Side-chain replacements in a minibinder for a FAS1-like dehydratase domain

The target is a FAS1-like dehydratase domain-containing protein from Mycobacteroides.

Target sequence: MPISPDLIGTHHRYPSTYVVGREKIRELSLAIQNHHPAHHSLPAASALGHDELVIPPTFLCILGYAAQKWFLQHCGIAINDKKIAQVDQQFTMLRPILTGDVLHCEVHMHDIRTAFGADIVTTKNVITTDDGTVVQHGYTTLMGHTGDEPGFTQTHS

Starting binder sequence: MSEDRVTIEVERDGNTIRVRPIRIRGKPPFIEIHSEQDPDGDVTVFVNGKRVIVNPDDPRVEVTV

Structure prediction before any mutation:
Amino acid sequence: MPISPDLIGTHHRYPSTYVVGREKIRELSLAIQNHHPAHHSLPAASALGHDELVIPPTFLCILGYAAQKWFLQHCGIAINDKKIAQVDQQFTMLRPILTGDVLHCEVHMHDIRTAFGADIVTTKNVITTDDGTVVQHGYTTLMGHTGDEPGFTQTHS
Amino acid sequence: MSEDRVTIEVERDGNTIRVRPIRIRGKPPFIEIHSEQDPDGDVTVFVNGKRVIVNPDDPRVEVTV
Repeated sequence: MPISPDLIGTHHRYPSTYVVGREKIRELSLAIQNHHPAHHSLPAASALGHDELVIPPTFLCILGYAAQKWFLQHCGIAINDKKIAQVDQQFTMLRPILTGDVLHCEVHMHDIRTAFGADIVTTKNVITTDDGTVVQHGYTTLMGHTGDEPGFTQTHS
Repeated sequence: MSEDRVTIEVERDGNTIRVRPIRIRGKPPFIEIHSEQDPDGDVTVFVNGKRVIVNPDDPRVEVTV
């Protein structure tokens, strides 16, 4: 059964906040093999004009994925992680995200379609600081086959 | 014997980075963008866990997955 397109335009604020820490920046950067000095060294970040370590954009993929899964579940949609492909991503970085920032995420159901035996769901994440400044937004498109072990399952109460 | 392949296109326009498949042969991939916040950096992309560095000036890469 296809995911209802009536969900397009639904939006919810993820209830948890995330505080950006230096060690988490370093851990993520090492895990993805990103050795750019601005993520690892205060003097290097300062040489580029930043007051603190700068996060790689993929840091927000982690926050965004948690928020996205929560959002979809709130819409009655469960993800089977083993059956989901991620086939499109776009990020717009409006200002650097630094150690000490407190981040909030609002998720929007941007698009839902069915093609080639798959559900295709695009969400938009809007990342803000405590003062309401938008620091990043991004679109992520997930694709889940509709067959016997589907990537997306509608939950019923 | 055929292998699953995807051609990805990276677009970097100022502060915006996008990665999308423009041709898929086989199963759709899991694509993740990893990049610096500096606007002139190469884009690191993971395709099914395989790390690919893409220069925005040569933005299309075929990846065997």

All structures and binding outcomes here are computational predictions rather than measurements.

1. The variant with Pro21 to Val behaves in the prediction as an improved binder. Pro21, in the binder's second strand, rests against target Val87 but has no backbone NH to donate. Valine keeps that contact and adds backbone hydrogen bonding to Val87, which probably explains the gain. The pose also shifts: binder Pro29 loses its backbone pairing with target Gln86, while binder Ile31 gains one with target Ile84. This variant becomes the parent sequence.

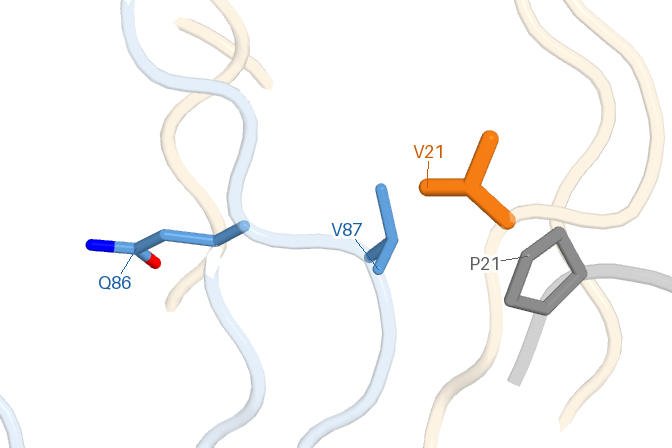
Pro21 to Val beside target Gln86 and Val87, with the old side chain gray, the new one orange and target residues blue. Dashes in these pictures mark polar contacts in a single prediction; only those that persist from model to model count as bonds in the text.

2. The variant with Pro29 to Asp and Ile33 to Leu is predicted to bind more strongly than the parent sequence. Loop residue Pro29 only grazes the target, whereas aspartate forms a salt bridge with target Lys83. In the third strand, Leu33 keeps isoleucine's backbone hydrogen bonds to target Gln86 and Gln89 and also packs against both. Either change could help, and both are carried forward.

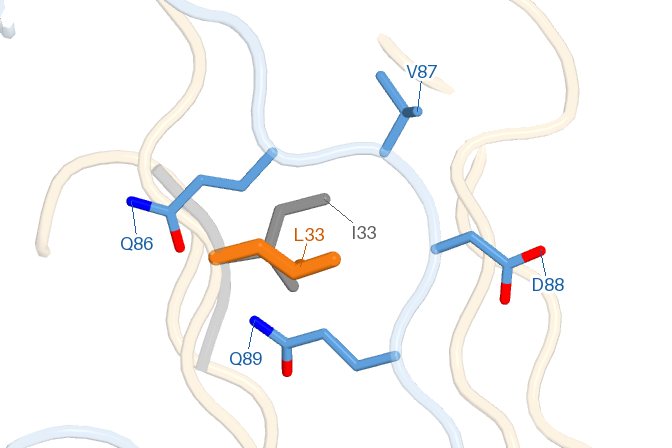
Ile33 to Leu with target Gln86, Val87, Asp88 and Gln89.

3. The binder with Arg18 to Met and His34 to Tyr is expected to underperform the parent sequence. Methionine retains arginine's contact with target Gln90 but, being uncharged, loses the salt bridge to target Asp88. Tyr34 trades histidine's contact with target Thr58 for Cys61 and Ile62 in the same helix. The lost charge pair is a plausible cause, though tyrosine may contribute. The parent stays.

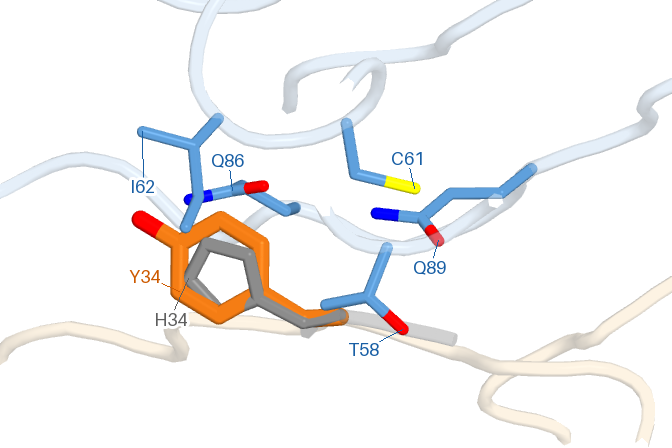
His34 to Tyr with target Thr58, Cys61, Ile62, Gln86 and Gln89.

4. With Thr16 to Val and Leu33 to Tyr, the variant is modelled as a severely compromised binder. Valine still touches target Gln90 but lacks the hydroxyl for threonine's hydrogen bond to target Thr92. Tyr33 reaches the backbone of target Asp88 and Gln89 with its side chain, yet its own backbone no longer bonds to Gln89. The large ring may disturb the fit between strands. Neither replacement is kept.

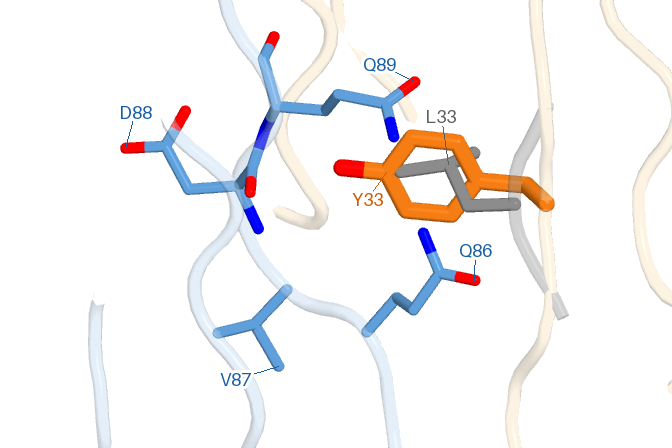
Leu33 to Tyr with target Gln86 through Gln89.

5. The variant with Met1 to His and His34 to Glu is essentially no different from the parent sequence in predicted binding. Position 1 has no lasting target contact with either residue. Glu34 only brushes target Thr58, where histidine packs, and binder Leu33 loses its backbone bond to target Gln86. Histidine's contact therefore seems to contribute little. The parent is unchanged.

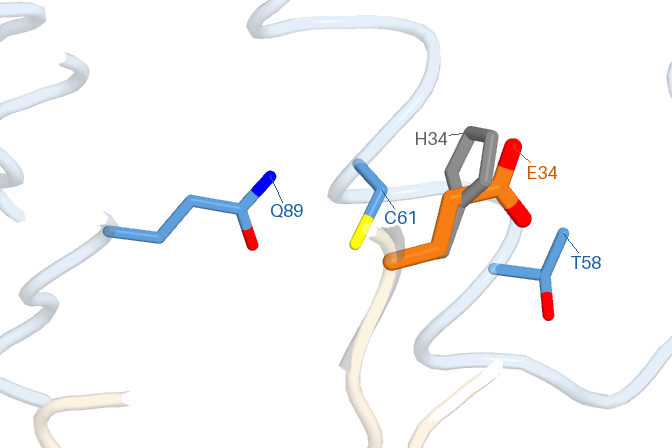
His34 to Glu near target Thr58, Cys61 and Gln89, with the old binder laid onto the new pose.

6. The binder with Arg51 to His roughly matches the parent sequence in the prediction. Arg51, in the fifth strand, lies against target Gln33 and hydrogen-bonds to its backbone. The shorter histidine makes no steady contact, so that interaction appears dispensable. Arginine stays in place.

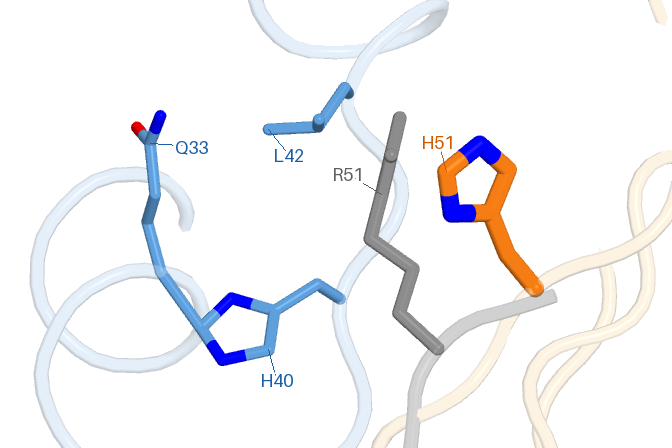
Arg51 to His with target Gln33, His40 and Leu42.

7. The variant with Arg18 to Lys and Phe46 to Tyr is computed to be a compromised binder. Lysine keeps the positive charge and the contact with target Gln90, but not the salt bridge to target Asp88. Arginine's reach and broad guanidinium group may matter as well as its charge. Position 46, in the fourth strand, moves from target Ile32 to Thr58, which could also carry a cost. Both replacements are dropped.

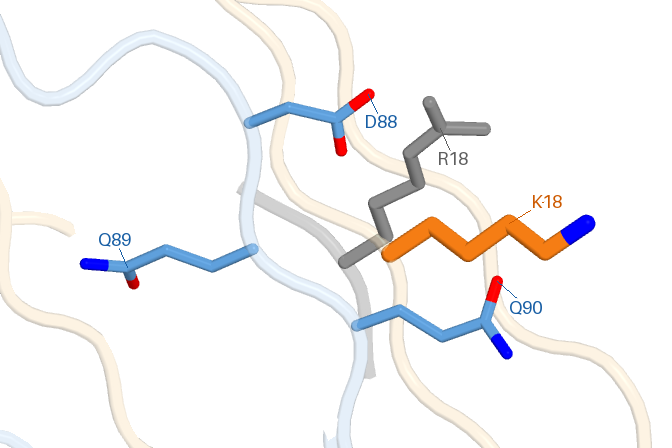
Arg18 to Lys with target Asp88, Gln89 and Gln90.

8. The variant with Asp29 to Glu and Gln37 to Thr shows about the same predicted binding as the parent sequence. Glutamate preserves the salt bridge to target Lys83, suggesting that this loop accepts either length of acidic side chain. Position 37 only skims the target near Pro57, before and after. The parent is retained.

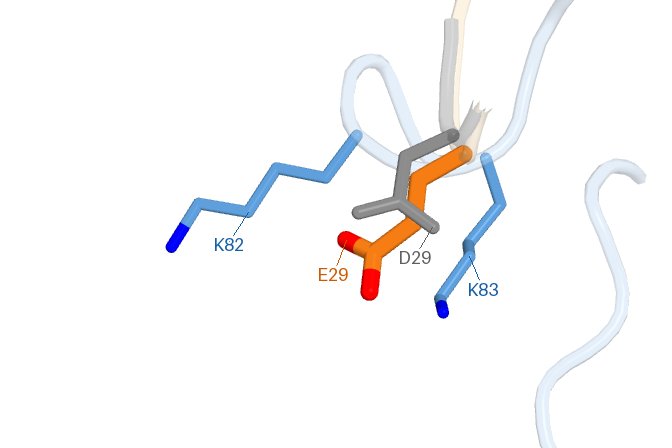
Asp29 to Glu beside target Lys82 and Lys83.

9. The binder with Thr16 to Gln and Arg51 to Asn is expected to perform about as well as the parent sequence. Gln16 gives up contact with target Gln90 but maintains the hydrogen bond to Thr92. Asn51 exchanges arginine's contacts for hydrogen bonds to target Gln33 and the backbone of target Ile32. Both sites appear to tolerate an amide, but neither replacement is adopted.

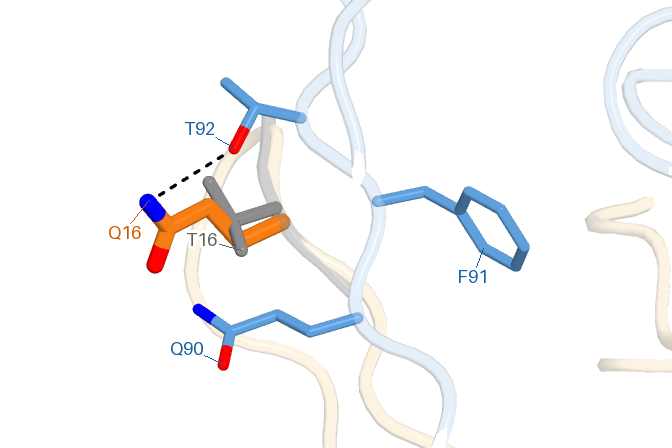
Thr16 to Gln with target Gln90, Phe91 and Thr92.

10. With Asp38 to Asn, the variant is predicted to be about equivalent to the parent sequence. Aspartate, in the third strand, is only in glancing contact with target Asn34, and asparagine has no lasting partner. Charge at this fringe position seems unimportant, and the parent stays.

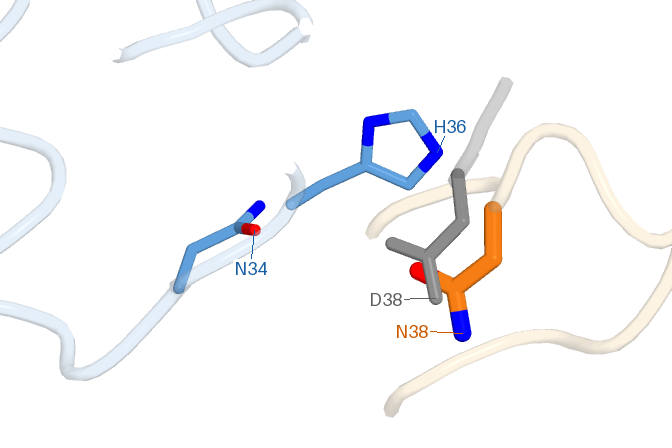
Asp38 to Asn near target Asn34 and His36.

11. The variant with Arg18 to Ser and Ile31 to His is a far weaker binder than the parent sequence in the prediction. Serine hydrogen-bonds to target Gln90 but loses the bridge to Asp88. Ile31 pairs its backbone with target Ile84 and Gln86 and rests on Ala85; histidine abandons all of this for target Asp81 and Lys82. The bridge from binder Asp29 to target Lys83 also disappears. These combined losses probably explain the large drop, and the variant is discarded.

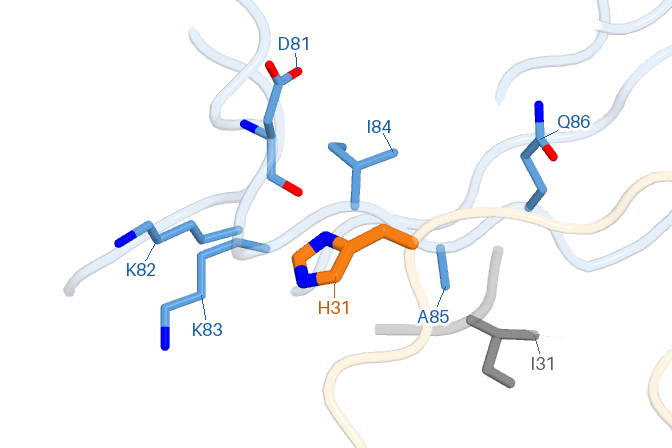
Ile31 to His with target Asp81 through Gln86.

12. The binder with Glu32 to Phe and His34 to Met is predicted to outbind the parent sequence. Glu32 hardly reaches target Gln86, whereas phenylalanine settles against target Tyr65, Asp81 and Ile84. Flexible Met34 keeps the contact with target Thr58 and extends to Cys61 and Ile62, and binder Phe46 now meets Thr58 too. Burying more nonpolar surface against the target helix is the likely benefit, although the two contributions cannot be separated. This becomes the parent sequence.

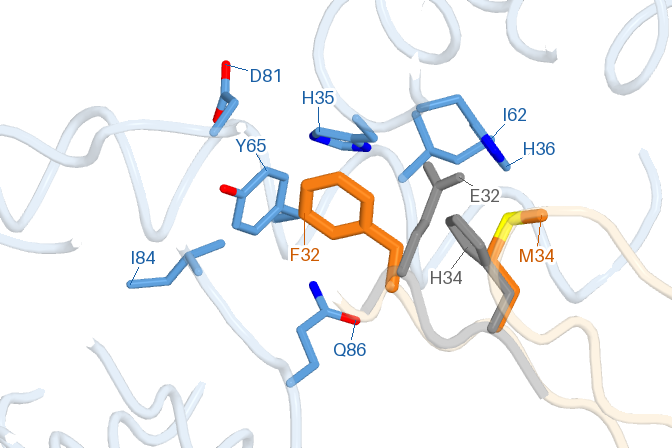
Glu32 to Phe and His34 to Met with target residues including Ile62, Tyr65, Asp81 and Ile84, the old binder laid onto the new pose.

13. The variant with Val19 to His and Ser35 to Thr behaves computationally as a greatly compromised binder. His19 keeps valine's backbone pairing with target Gln89 and adds side-chain contacts with Gln89 and target Phe91. Thr35 gains a backbone hydrogen bond to target Thr58, which serine merely grazes. However, binder Leu33 loses both its bond and its packing with Gln89, perhaps because the larger side chains crowd this site. The parent is kept.

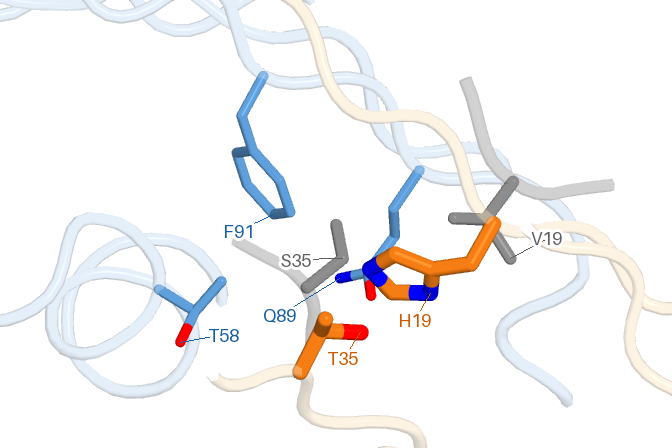
Val19 to His and Ser35 to Thr with target Thr58, Gln89 and Phe91.

14. The variant with Arg20 to Gln and Glu36 to Leu is expected to bind more weakly than the parent sequence. Gln20 lies against target Asp88 as arginine does, but without a complementary charge. Leu36 loses glutamate's side-chain hydrogen bond to the backbone of target Thr58, bonding through its own backbone instead, and shifts from target Pro57 toward Ile32 and Pro56. Binder Phe46 also leaves Thr58. Either lost charge might matter, and neither replacement goes forward.

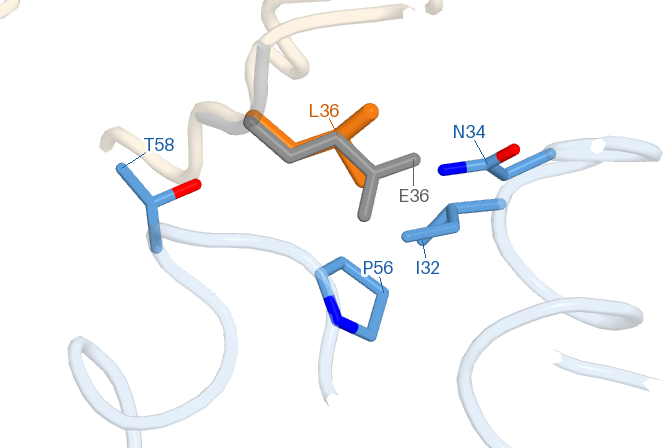
Glu36 to Leu with target Ile32, Asn34, Pro56 and Thr58, the old binder laid onto the new pose.

15. The binder with Phe30 to Tyr is about level with the parent sequence in modelled binding. Both rings at this loop position lie against target Lys82, and the added hydroxyl finds no target partner. Binder Phe32 loses contact with target Ile84 at no evident cost. Phe30 is retained.

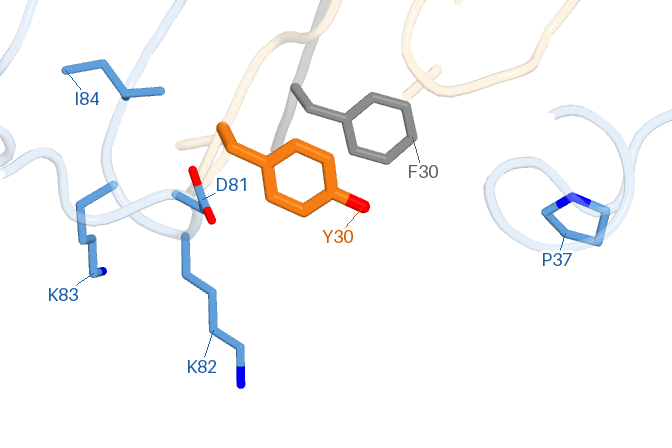
Phe30 to Tyr with target Pro37 and Asp81 through Ile84.

16. With Leu33 to Thr and Met34 to Asn, the variant is predicted to be a severely compromised binder. Thr33 hydrogen-bonds to target Gln89 through its side chain but loses leucine's backbone bond there and its packing against target Gln86 and Gln89. Asn34 scarcely reaches the helix that methionine covers, and binder Glu36 and Phe46 lose target Thr58. Short polar side chains probably leave this region underfilled. The variant is set aside.

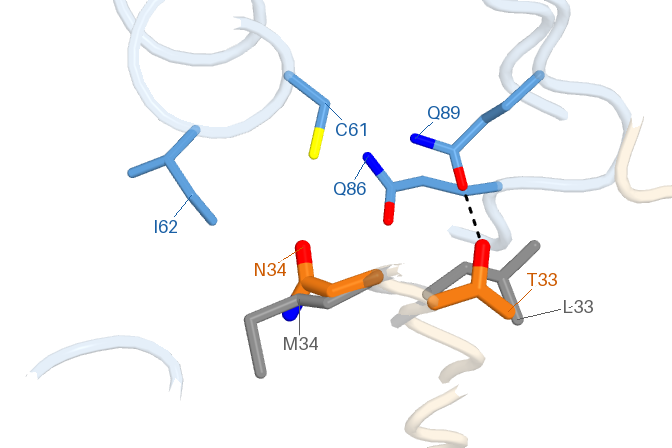
Leu33 to Thr and Met34 to Asn with target Cys61, Ile62, Gln86 and Gln89, the old binder laid onto the new pose.

The best design overall is variant 12, which carries Val21, Asp29, Phe32, Leu33 and Met34. It is predicted to bind far better than the starting binder, with a confidently modelled interface.

Final binder sequence: MSEDRVTIEVERDGNTIRVRVIRIRGKPDFIFLMSEQDPDGDVTVFVNGKRVIVNPDDPRVEVTV

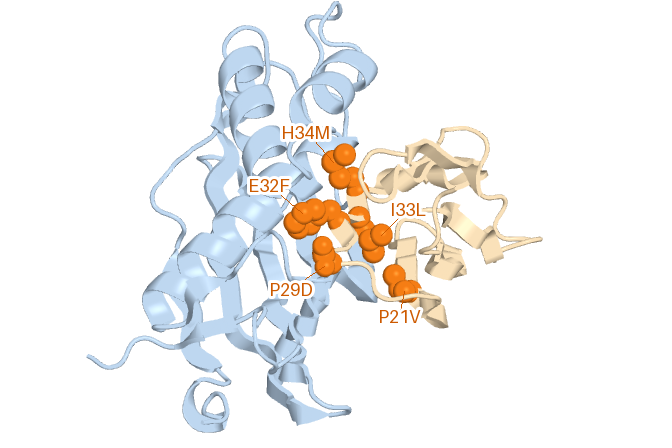
The final complex, with the target pale blue, the binder pale orange and side chains that differ from the start as orange spheres.

Against this target, the predictions favor backbone pairing along its Ile84 to Met93 segment. Binder Asn15, Ile17, Val19 and Val21 pair with target Met93, Phe91, Gln89 and Val87, while binder Ile31 pairs with target Ile84 and Gln86. Position 21 does better with valine than with proline, probably for its free backbone NH.

Around this framework, the favored binder side chains are arginine at 18 for target Asp88, an acid at 29 for target Lys83, and a hydrogen-bonding residue at 16 for target Thr92. Aliphatic residues suit 19, 31 and 33, and an aromatic ring suits 30. Phe32 and Met34 together cover the target helix from Thr58 to Tyr65, with Arg20 and Glu36 worth retaining. Binder positions 1, 37, 38 and 51 appear tolerant.

The predictions disfavor variants that replace Arg18, put histidine at 19 or 31, or put tyrosine or threonine at 33, although each was tested alongside another replacement. Every large predicted loss coincides with broken backbone bonding at binder position 31 or 33, so avoid trading those bonds for new side-chain contacts.